# Fitting a helical minibinder to the response regulator PhoP

A surface that mixes exposed hydrocarbon with charged groups poses a double problem: a binder must cover the greasy patches while leaving the neighbouring charges with water or suitable partners. The site considered here, on the alkaline phosphatase synthesis transcriptional regulatory protein PhoP from Roseobacteraceae, is such a surface.

Target sequence: MDGQLKRIAYVEDDADIRELTELALTQIGGYDVAVYASGPEALARITAFQPDMVLLDVMMPEMDGPEVFERLNRIDAIRPVPKAFMTAKARRDEIEGLIAIGAVGVIAKPFDPMTLSSQVLDLWKSTAHAA

The binder has 80 residues, arranged as an N-terminal loop and two helices.

Starting design: PPPWAPYASKEDWYREMMRRFREERERYARAAGEVRRKIAEMKELVRLIESGRASEEEKRRYLERIKELLQEAMDLIAEN

A model of the two together, with the target as the first chain:
């Protein structure tokens, strides 16, 4: 948790958005990124990656972002890792609900690829250093 | 409160989120071929950067092209 933001895990079912986000975070942000196409894939593999932060799409088939969030929090190694949601157009009260379950923030889709990495860093700093 | 708290039920929240999701997917379908071609080009540029054979000037040029393609792809998704 402490130190530097380096490894970002990202869960997104849409192949194009998954690749675009990965490219933005790696090529502009310089992060090491693991991508997962589904909640079950993330749950199976995320611990070995040892992420410093997790980004979760809210709407995914079969297992949505909030469910993935809850299940990740049951894994001891992942529970303290800051988690943020990515979601299409959301009302303020929907955003508040996502934060109330424990997310450190919400990033709107479609995102600006030039600023995504700084948005992620700002969210990571808001919790990892405040504690 | 859960993320569906502003709605009468979790089903109502899912219905609205599925509506937004389908609308977004329809936009993507219209642009999907062009977006995929841009992704493929960006991935090739990344490979060239990572190969160790590109000069520092070439790496800078490839990265600028990747940024262009990222912006174009995200604009296509946002507009459609």
């Amino acid at each position: 948790m402490d130190g530097q933001l380096k490894r970002i895990a990202y869960v997104e079912d849409d192949a194009d958005i998954r690749e675009l986000t990965e490219l933005a975070l790696t090529q502009i942000g310089g992060y090491d990124v693991a991508v997962y196409a589904s909640g079950p894939e993330a749950l199976a593999r995320i611990t070995a990656f040892q992420p410093d932060m997790v980004l979760l799409d809210v709407m995914m088939p079969e297992m949505d972002g909030p469910e993935v969030f809850e299940r990740l929090n049951r894994i001891d190694a992942i529970r303290p890792v800051p988690k943020a949601f990515m979601t299409a157009k959301a009302r303020r009260d929907e955003i508040e609900g996502l934060i109330a379950i424990g997310a450190v923030g919400v990033i709107a889709k479609p995102f600006d690829p030039m600023t995504l990495s700084s948005q992620v860093l700002d969210l990571w700093k808001s919790t990892a250093h405040a504690a | 409160p859960p993320p569906w708290a502003p709605y009468a039920s979790k089903e109502d929240w899912y219905r609205e989120m599925m509506r937004r999701f389908r609308e977004e997917r329809e936009r993507y379908a219209r642009a999907a071929g062009e977006v995929r071609r841009k992704i493929a080009e960006m991935k090739e540029l990344v490979r060239l950067i990572e190969s160790g054979r590109a000069s520092e000037e070439e790496k800078r040029r490839y990265l600028e092209r990747i940024k262009e393609l990222l912006q174009e792809a995200m604009d296509l998704i946002a507009e459609n």

All structures and binding changes described here come from computational prediction, with no laboratory measurement. Each variant is compared with the working design, the best so far, and its substitutions are carried forward only where stated.

## The helices over the target's Leu20

L70F+I77L is predicted to impair binding severely. The binder's Leu70 starts among the target's Leu20, Leu23, Ala24, Ile28 and Pro113, while its Ile77 rests on target Ile17. The variant has no reliable modelled pose, so its contacts cannot be read. A rigid phenyl ring may be too large for the enclosed site, although the change in branching at position 77 could also contribute.

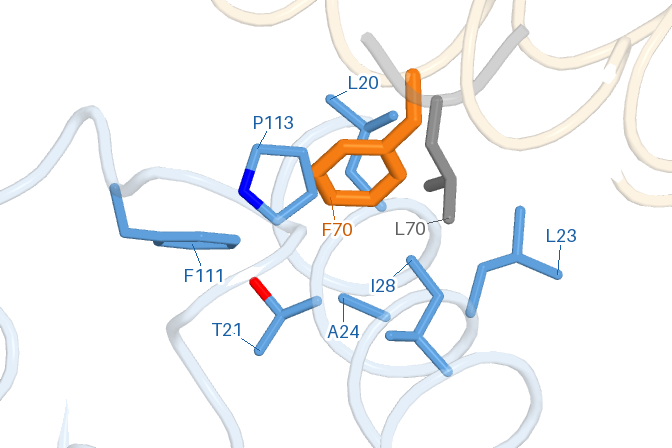
L70F near target Leu20, Leu23, Ala24, Ile28 and Pro113, with the old side chain gray, the new one orange and the target's residues blue. In every panel, a dashed line is a polar contact in that particular model; the text follows the consensus of the predictions, so the two can differ.

With E24D+I39E, predicted affinity falls sharply. Binder position 24 has little contact with the target in either form, but Ile39 lies against target Asp16, Glu19 and Leu20. Its glutamate replacement ends up by target Met114 and the like-charged Asp112, and distant contacts disappear, suggesting that the binder has shifted. A carboxylate is probably unwelcome in a site flanked by acids.

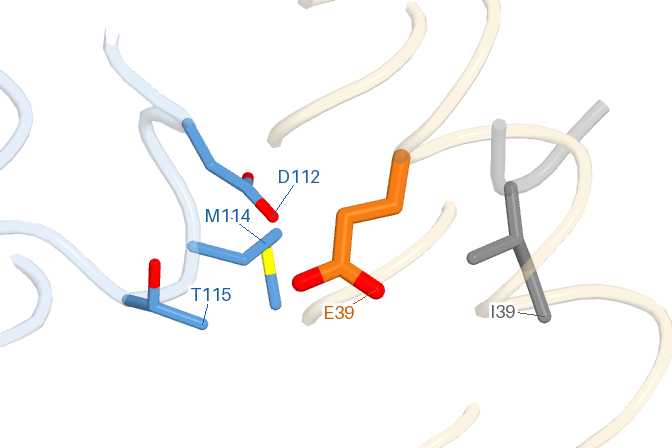
I39E with target Asp112, Met114 and Thr115, the old binder laid onto the new pose.

## The face around the target's Met59 and Pro66

P2Q+Y14R is predicted to improve binding. Binder position 2 only grazes target Gly97 and Ile101, before and after. At position 14, tyrosine packing on target Met59 and Asp64 gives way to an arginine salt bridge with Asp64, and the binder's Trp13 gains contact with Asp64 and Pro66. Charge pairing is a plausible contributor, though neither substitution is tested alone. This variant becomes the working design.

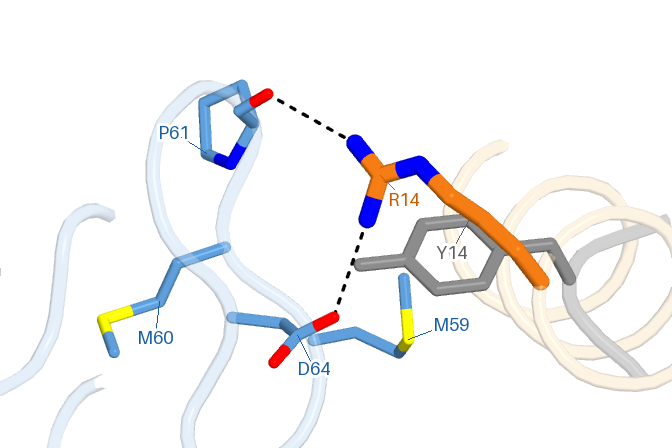
Y14R beside target Met59, Met60, Pro61 and Asp64.

Predicted affinity rises with P3Y+F21Y. The binder's Pro3 touches target Pro66, whereas tyrosine also reaches Ile101. At binder position 21, the ring stays on target Met59 and Pro61, and the added hydroxyl allows a hydrogen bond to target Asp13. Both changes extend existing packing, and either could account for the gain. Both join the working design.

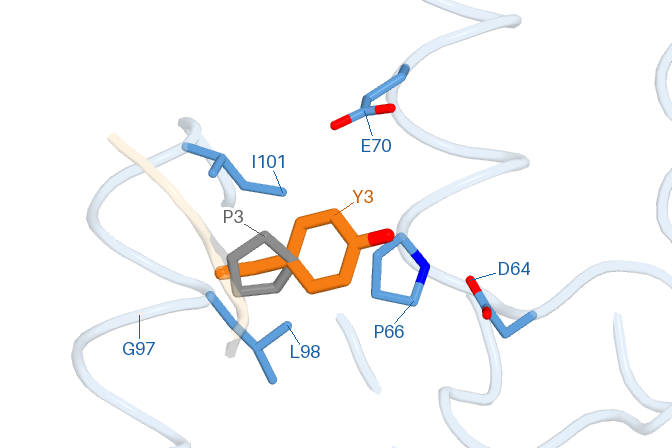
P3Y among target Pro66, Gly97, Leu98 and Ile101.

R14Y+V35M leaves predicted affinity about the same. Restoring tyrosine to the binder trades the salt bridge with target Asp64 and a hydrogen bond to the Pro61 backbone for packing on Met59. Binder Met35 keeps valine's contact with target Asp16 and adds Leu20. The new packing may offset the lost polar bonds, or the arginine may matter less than it first appears.

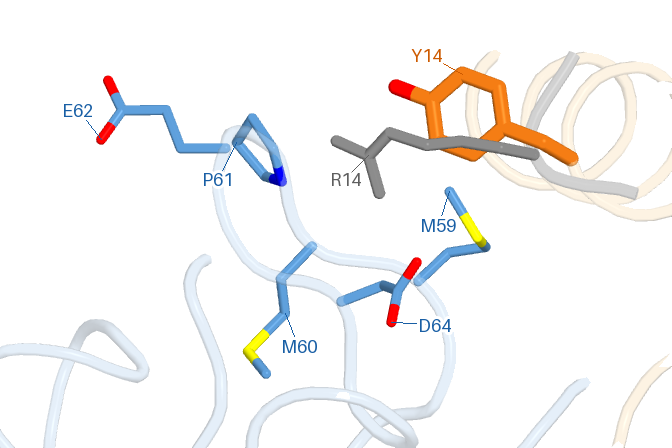
R14Y alongside target Met59, Pro61, Glu62 and Asp64.

## The acidic cluster and the binder's N-terminal end

R25Y+R36F is expected to reduce affinity greatly. In the working design, Arg25 forms salt bridges with target Asp13 and Asp14, and Arg36 with target Asp16. Aromatic rings cannot balance these charges, and the variant finds no dependable pose. The cluster appears to need positive partners, though the share of each arginine is unresolved.

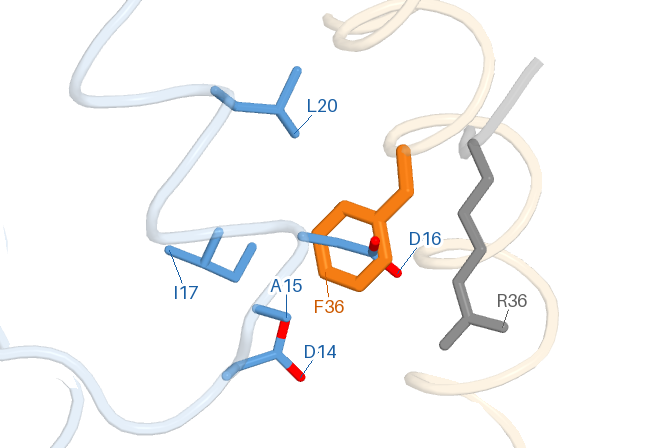
R36F near target Asp14, Asp16, Ile17 and Leu20, the variant laid onto the earlier design's pose.

Y3W+Y7W has little effect on predicted binding. Binder Trp3 keeps the contacts with target Pro66 and Ile101 and extends to Glu70. Binder Trp7 loses tyrosine's hydrogen bond to target Glu94 and only brushes that residue and Arg91. The loop seems to accommodate larger rings without net benefit.

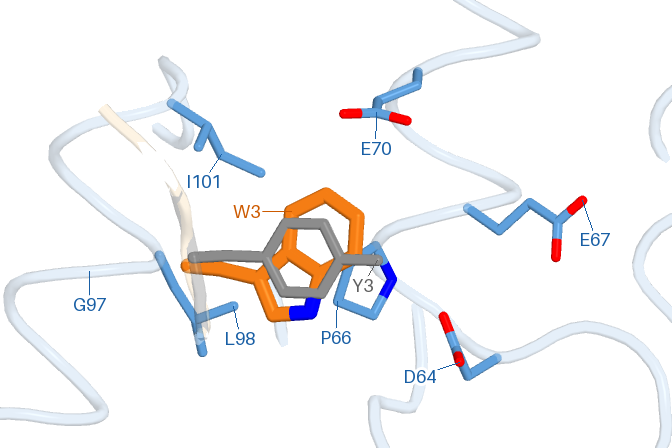
Y3W with target Pro66, Glu70 and Ile101.

For P6A+R20I, predicted affinity holds steady. Binder Ala6 gives up most of proline's packing on target Asp93 and Glu94. Binder Arg20 has a salt bridge to target Glu94 and a hydrogen bond to the Lys89 backbone, but also sits near the positive Arg91; isoleucine instead packs on target Met59 and Lys89. Relief of repulsion and new packing may compensate for the lost bonds.

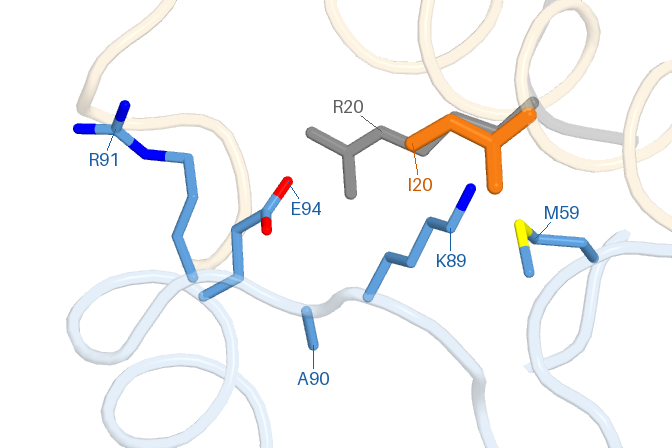
R20I next to target Met59, Lys89, Arg91 and Glu94.

## The two ends of the interface

W13E+K67W is predicted to impair binding. The binder's Trp13 covers target Val58, Asp64 and Pro66, while glutamate makes no lasting contact. At the opposite end, binder Trp67 touches target Ile28 and Met114 just as lysine does. Loss of the ring at position 13 is therefore the likelier cause.

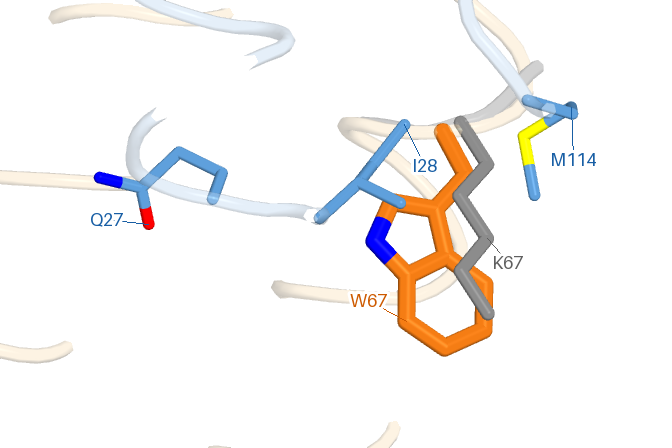
K67W near target Gln27, Ile28 and Met114.

Predicted affinity is essentially unchanged by E24D+K67E. Binder Asp24 gains a salt bridge to target Lys89, and Glu67 preserves the packing on target Ile28 and Met114 despite the charge reversal. Position 67 may contribute mainly through its methylene groups. The tolerance of E24D here also points to I39E as the source of the earlier loss.

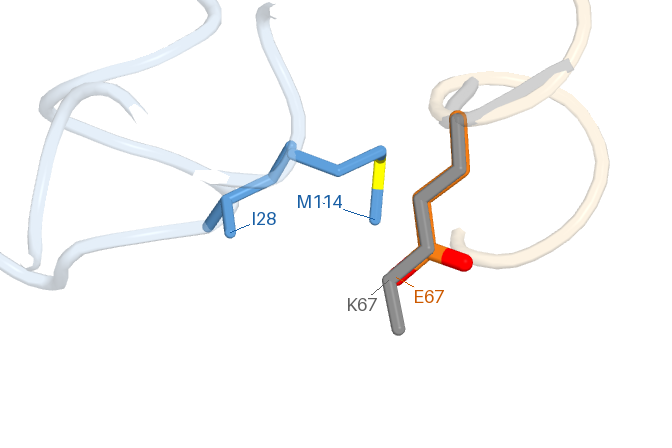
K67E against target Ile28 and Met114.

M42F+K67D is expected to reduce affinity substantially. Binder Phe42 keeps methionine's contact with target Leu23 and adds Gln27, but the binder's Val46 and Leu63 lose Gln27, and its Leu70 loses target Leu20. The short Asp67 retains target Met114 but not Ile28. A ring crowding its neighbours, a side chain too short to reach, or both could explain the result.

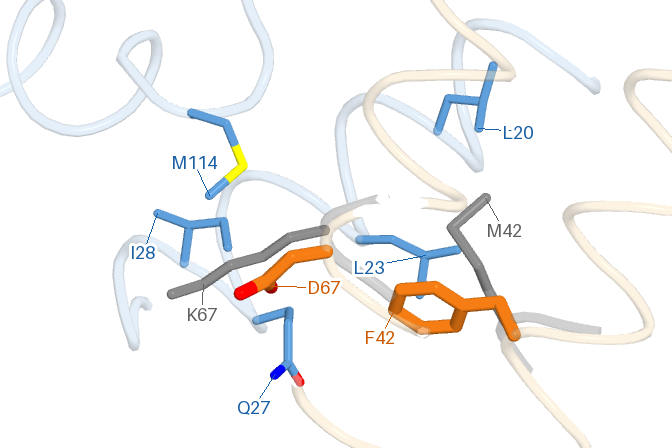
K67D and M42F with target Leu20, Leu23, Gln27, Ile28 and Met114.

Predicted affinity falls with W13K+A78Y. Binder Lys13 abandons tryptophan's site on target Val58, Asp64 and Pro66 and merely skims Glu94, while the adjacent binder Arg14 loses its salt bridge. Binder Tyr78 adds target Lys109 to alanine's contact with Pro110. With either charge at position 13, the variant fares worse, suggesting that the broad ring is what matters.

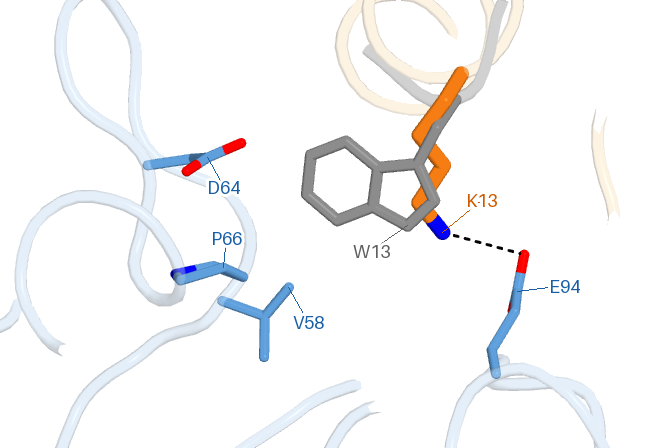
W13K near target Val58, Asp64, Pro66 and Glu94.

P6R+W13V is predicted to impair binding as well. Replacing proline, which rests on target Asp93 and Glu94, binder Arg6 forms a salt bridge with Asp93 but approaches the like-charged Arg91. Binder Val13 makes no persistent contact, and the Arg14 salt bridge is again lost. Hydrophobicity without tryptophan's reach seems insufficient.

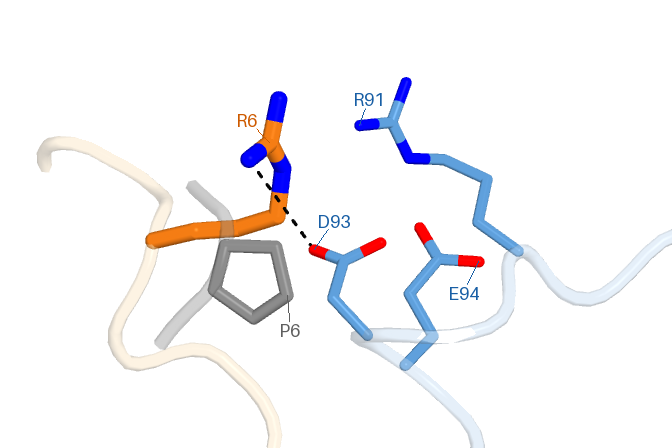
P6R beside target Arg91, Asp93 and Glu94.

P6R+I66V makes no appreciable difference to predicted binding. Binder Arg6 now packs on target Asp93 without a salt bridge, and Val66 settles against target Gln27, which isoleucine hardly reaches. Since P6R is tolerated here, W13V probably explains the preceding loss.

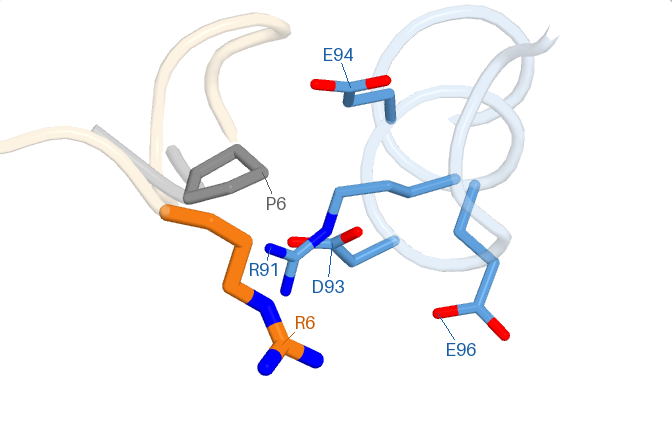
P6R with target Arg91, Asp93, Glu94 and Glu96.

## The target's Leu23 and Ile17, and the patch at Pro113

With M42L+L63M, predicted affinity stays level. Binder Leu42 takes over methionine's packing on target Leu23, while Met63 has a weaker hold on target Gln27 than leucine does. The binder's Leu70 exchanges target Leu20 and Leu23 for Met114. These similarly sized nonpolar side chains appear largely interchangeable.

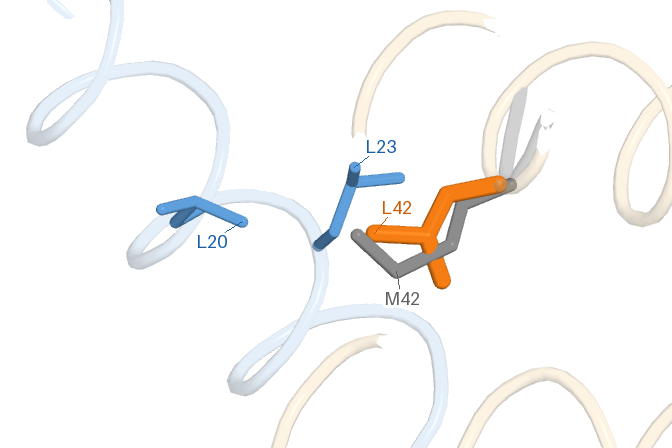
M42L against target Leu20 and Leu23.

Y3F+M42K is predicted to impair binding markedly. Binder Phe3 retains the contacts with target Pro66 and Ile101, Lys42 still touches target Leu23, and binder Leu63 loses target Gln27. These contacts do not explain so large a loss. One possibility is the cost of placing a charge against Leu23, although the missing hydroxyl at position 3 cannot be excluded.

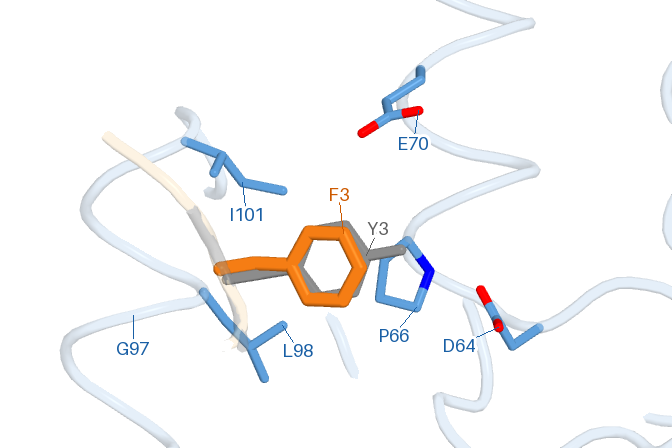
Y3F among target Pro66, Gly97, Leu98 and Ile101.

P1A+Y28I is expected to leave affinity much as it is. Binder Ala1 keeps proline's contacts with target Ala100 and Ile101. Binder Ile28 covers target Ile17, as tyrosine does, and also touches target Asp14. Neither position seems to require a ring.

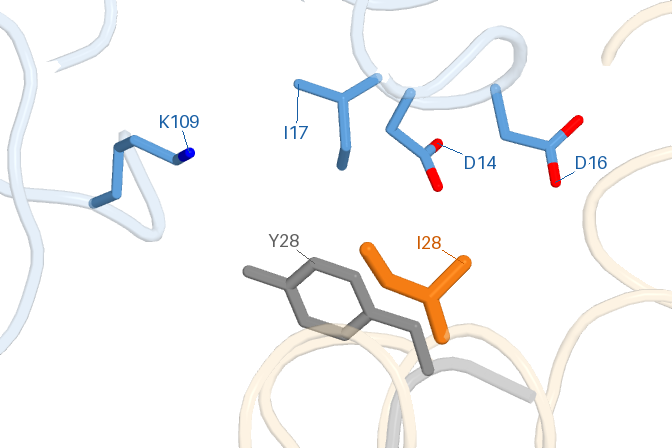
Y28I near target Asp14, Asp16 and Ile17.

Predicted affinity falls steeply with R20W+M74E. Binder Trp20 loses arginine's polar bonds and packs only on target Lys89. The binder's Met74 spans target Leu20, Pro110, Phe111 and Pro113, whereas glutamate keeps only Phe111 and Pro113. Because the variant with R20I tolerates losing the arginine, a carboxylate in this nonpolar patch is the stronger suspect, though tryptophan's bulk may contribute.

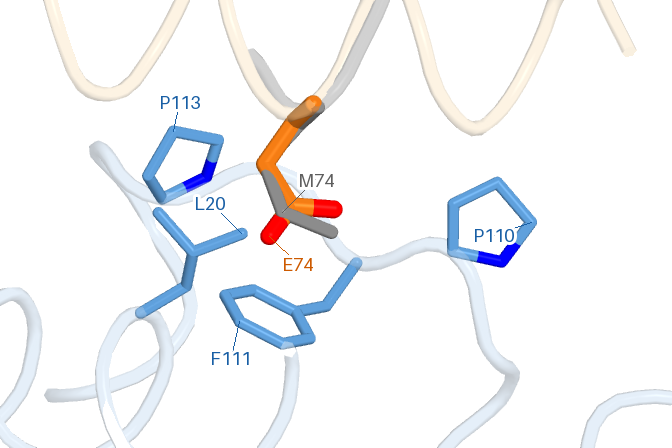
M74E with target Leu20, Pro110, Phe111 and Pro113.

## The complete interface

The best design overall carries P2Q+P3Y+Y14R+F21Y. It is predicted to bind better than the starting design, and its interface is modelled with confidence.

Final design: PQYWAPYASKEDWRREMMRRYREERERYARAAGEVRRKIAEMKELVRLIESGRASEEEKRRYLERIKELLQEAMDLIAEN

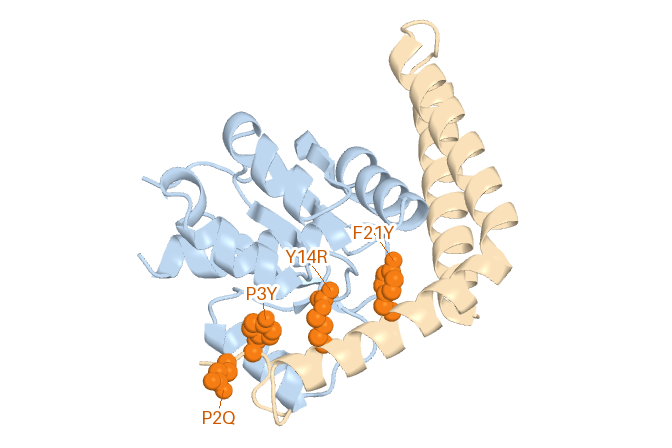
The final complex, with the target pale blue, the binder pale orange and side chains that differ from the start as orange spheres.

Because every variant pairs substitutions, preferences at single positions remain inferences. The predictions favor an aliphatic core, with binder Ile39, Met or Leu42, Leu70, Met74 and Ile77 covering the target's Ile17, Leu20, Leu23 and Pro110 to Pro113. Variants that put a charge at binder position 39, 42 or 74, or phenylalanine at 42 or 70, all show large predicted losses.

At the target's acidic cluster, the predictions favor keeping binder Arg25 and Arg36. Beside target Val58 and Pro66, they favor binder Trp13 over smaller or charged residues. The predicted gains come with binder Tyr3 reaching target Ile101, Tyr21 bonding to target Asp13, and Arg14 pairing with target Asp64, though that arginine appears replaceable. Binder positions 1, 6, 28, 63 and 66 accept the alternatives tried and seem to offer more freedom than the core, the Arg25 and Arg36 pair, or Trp13.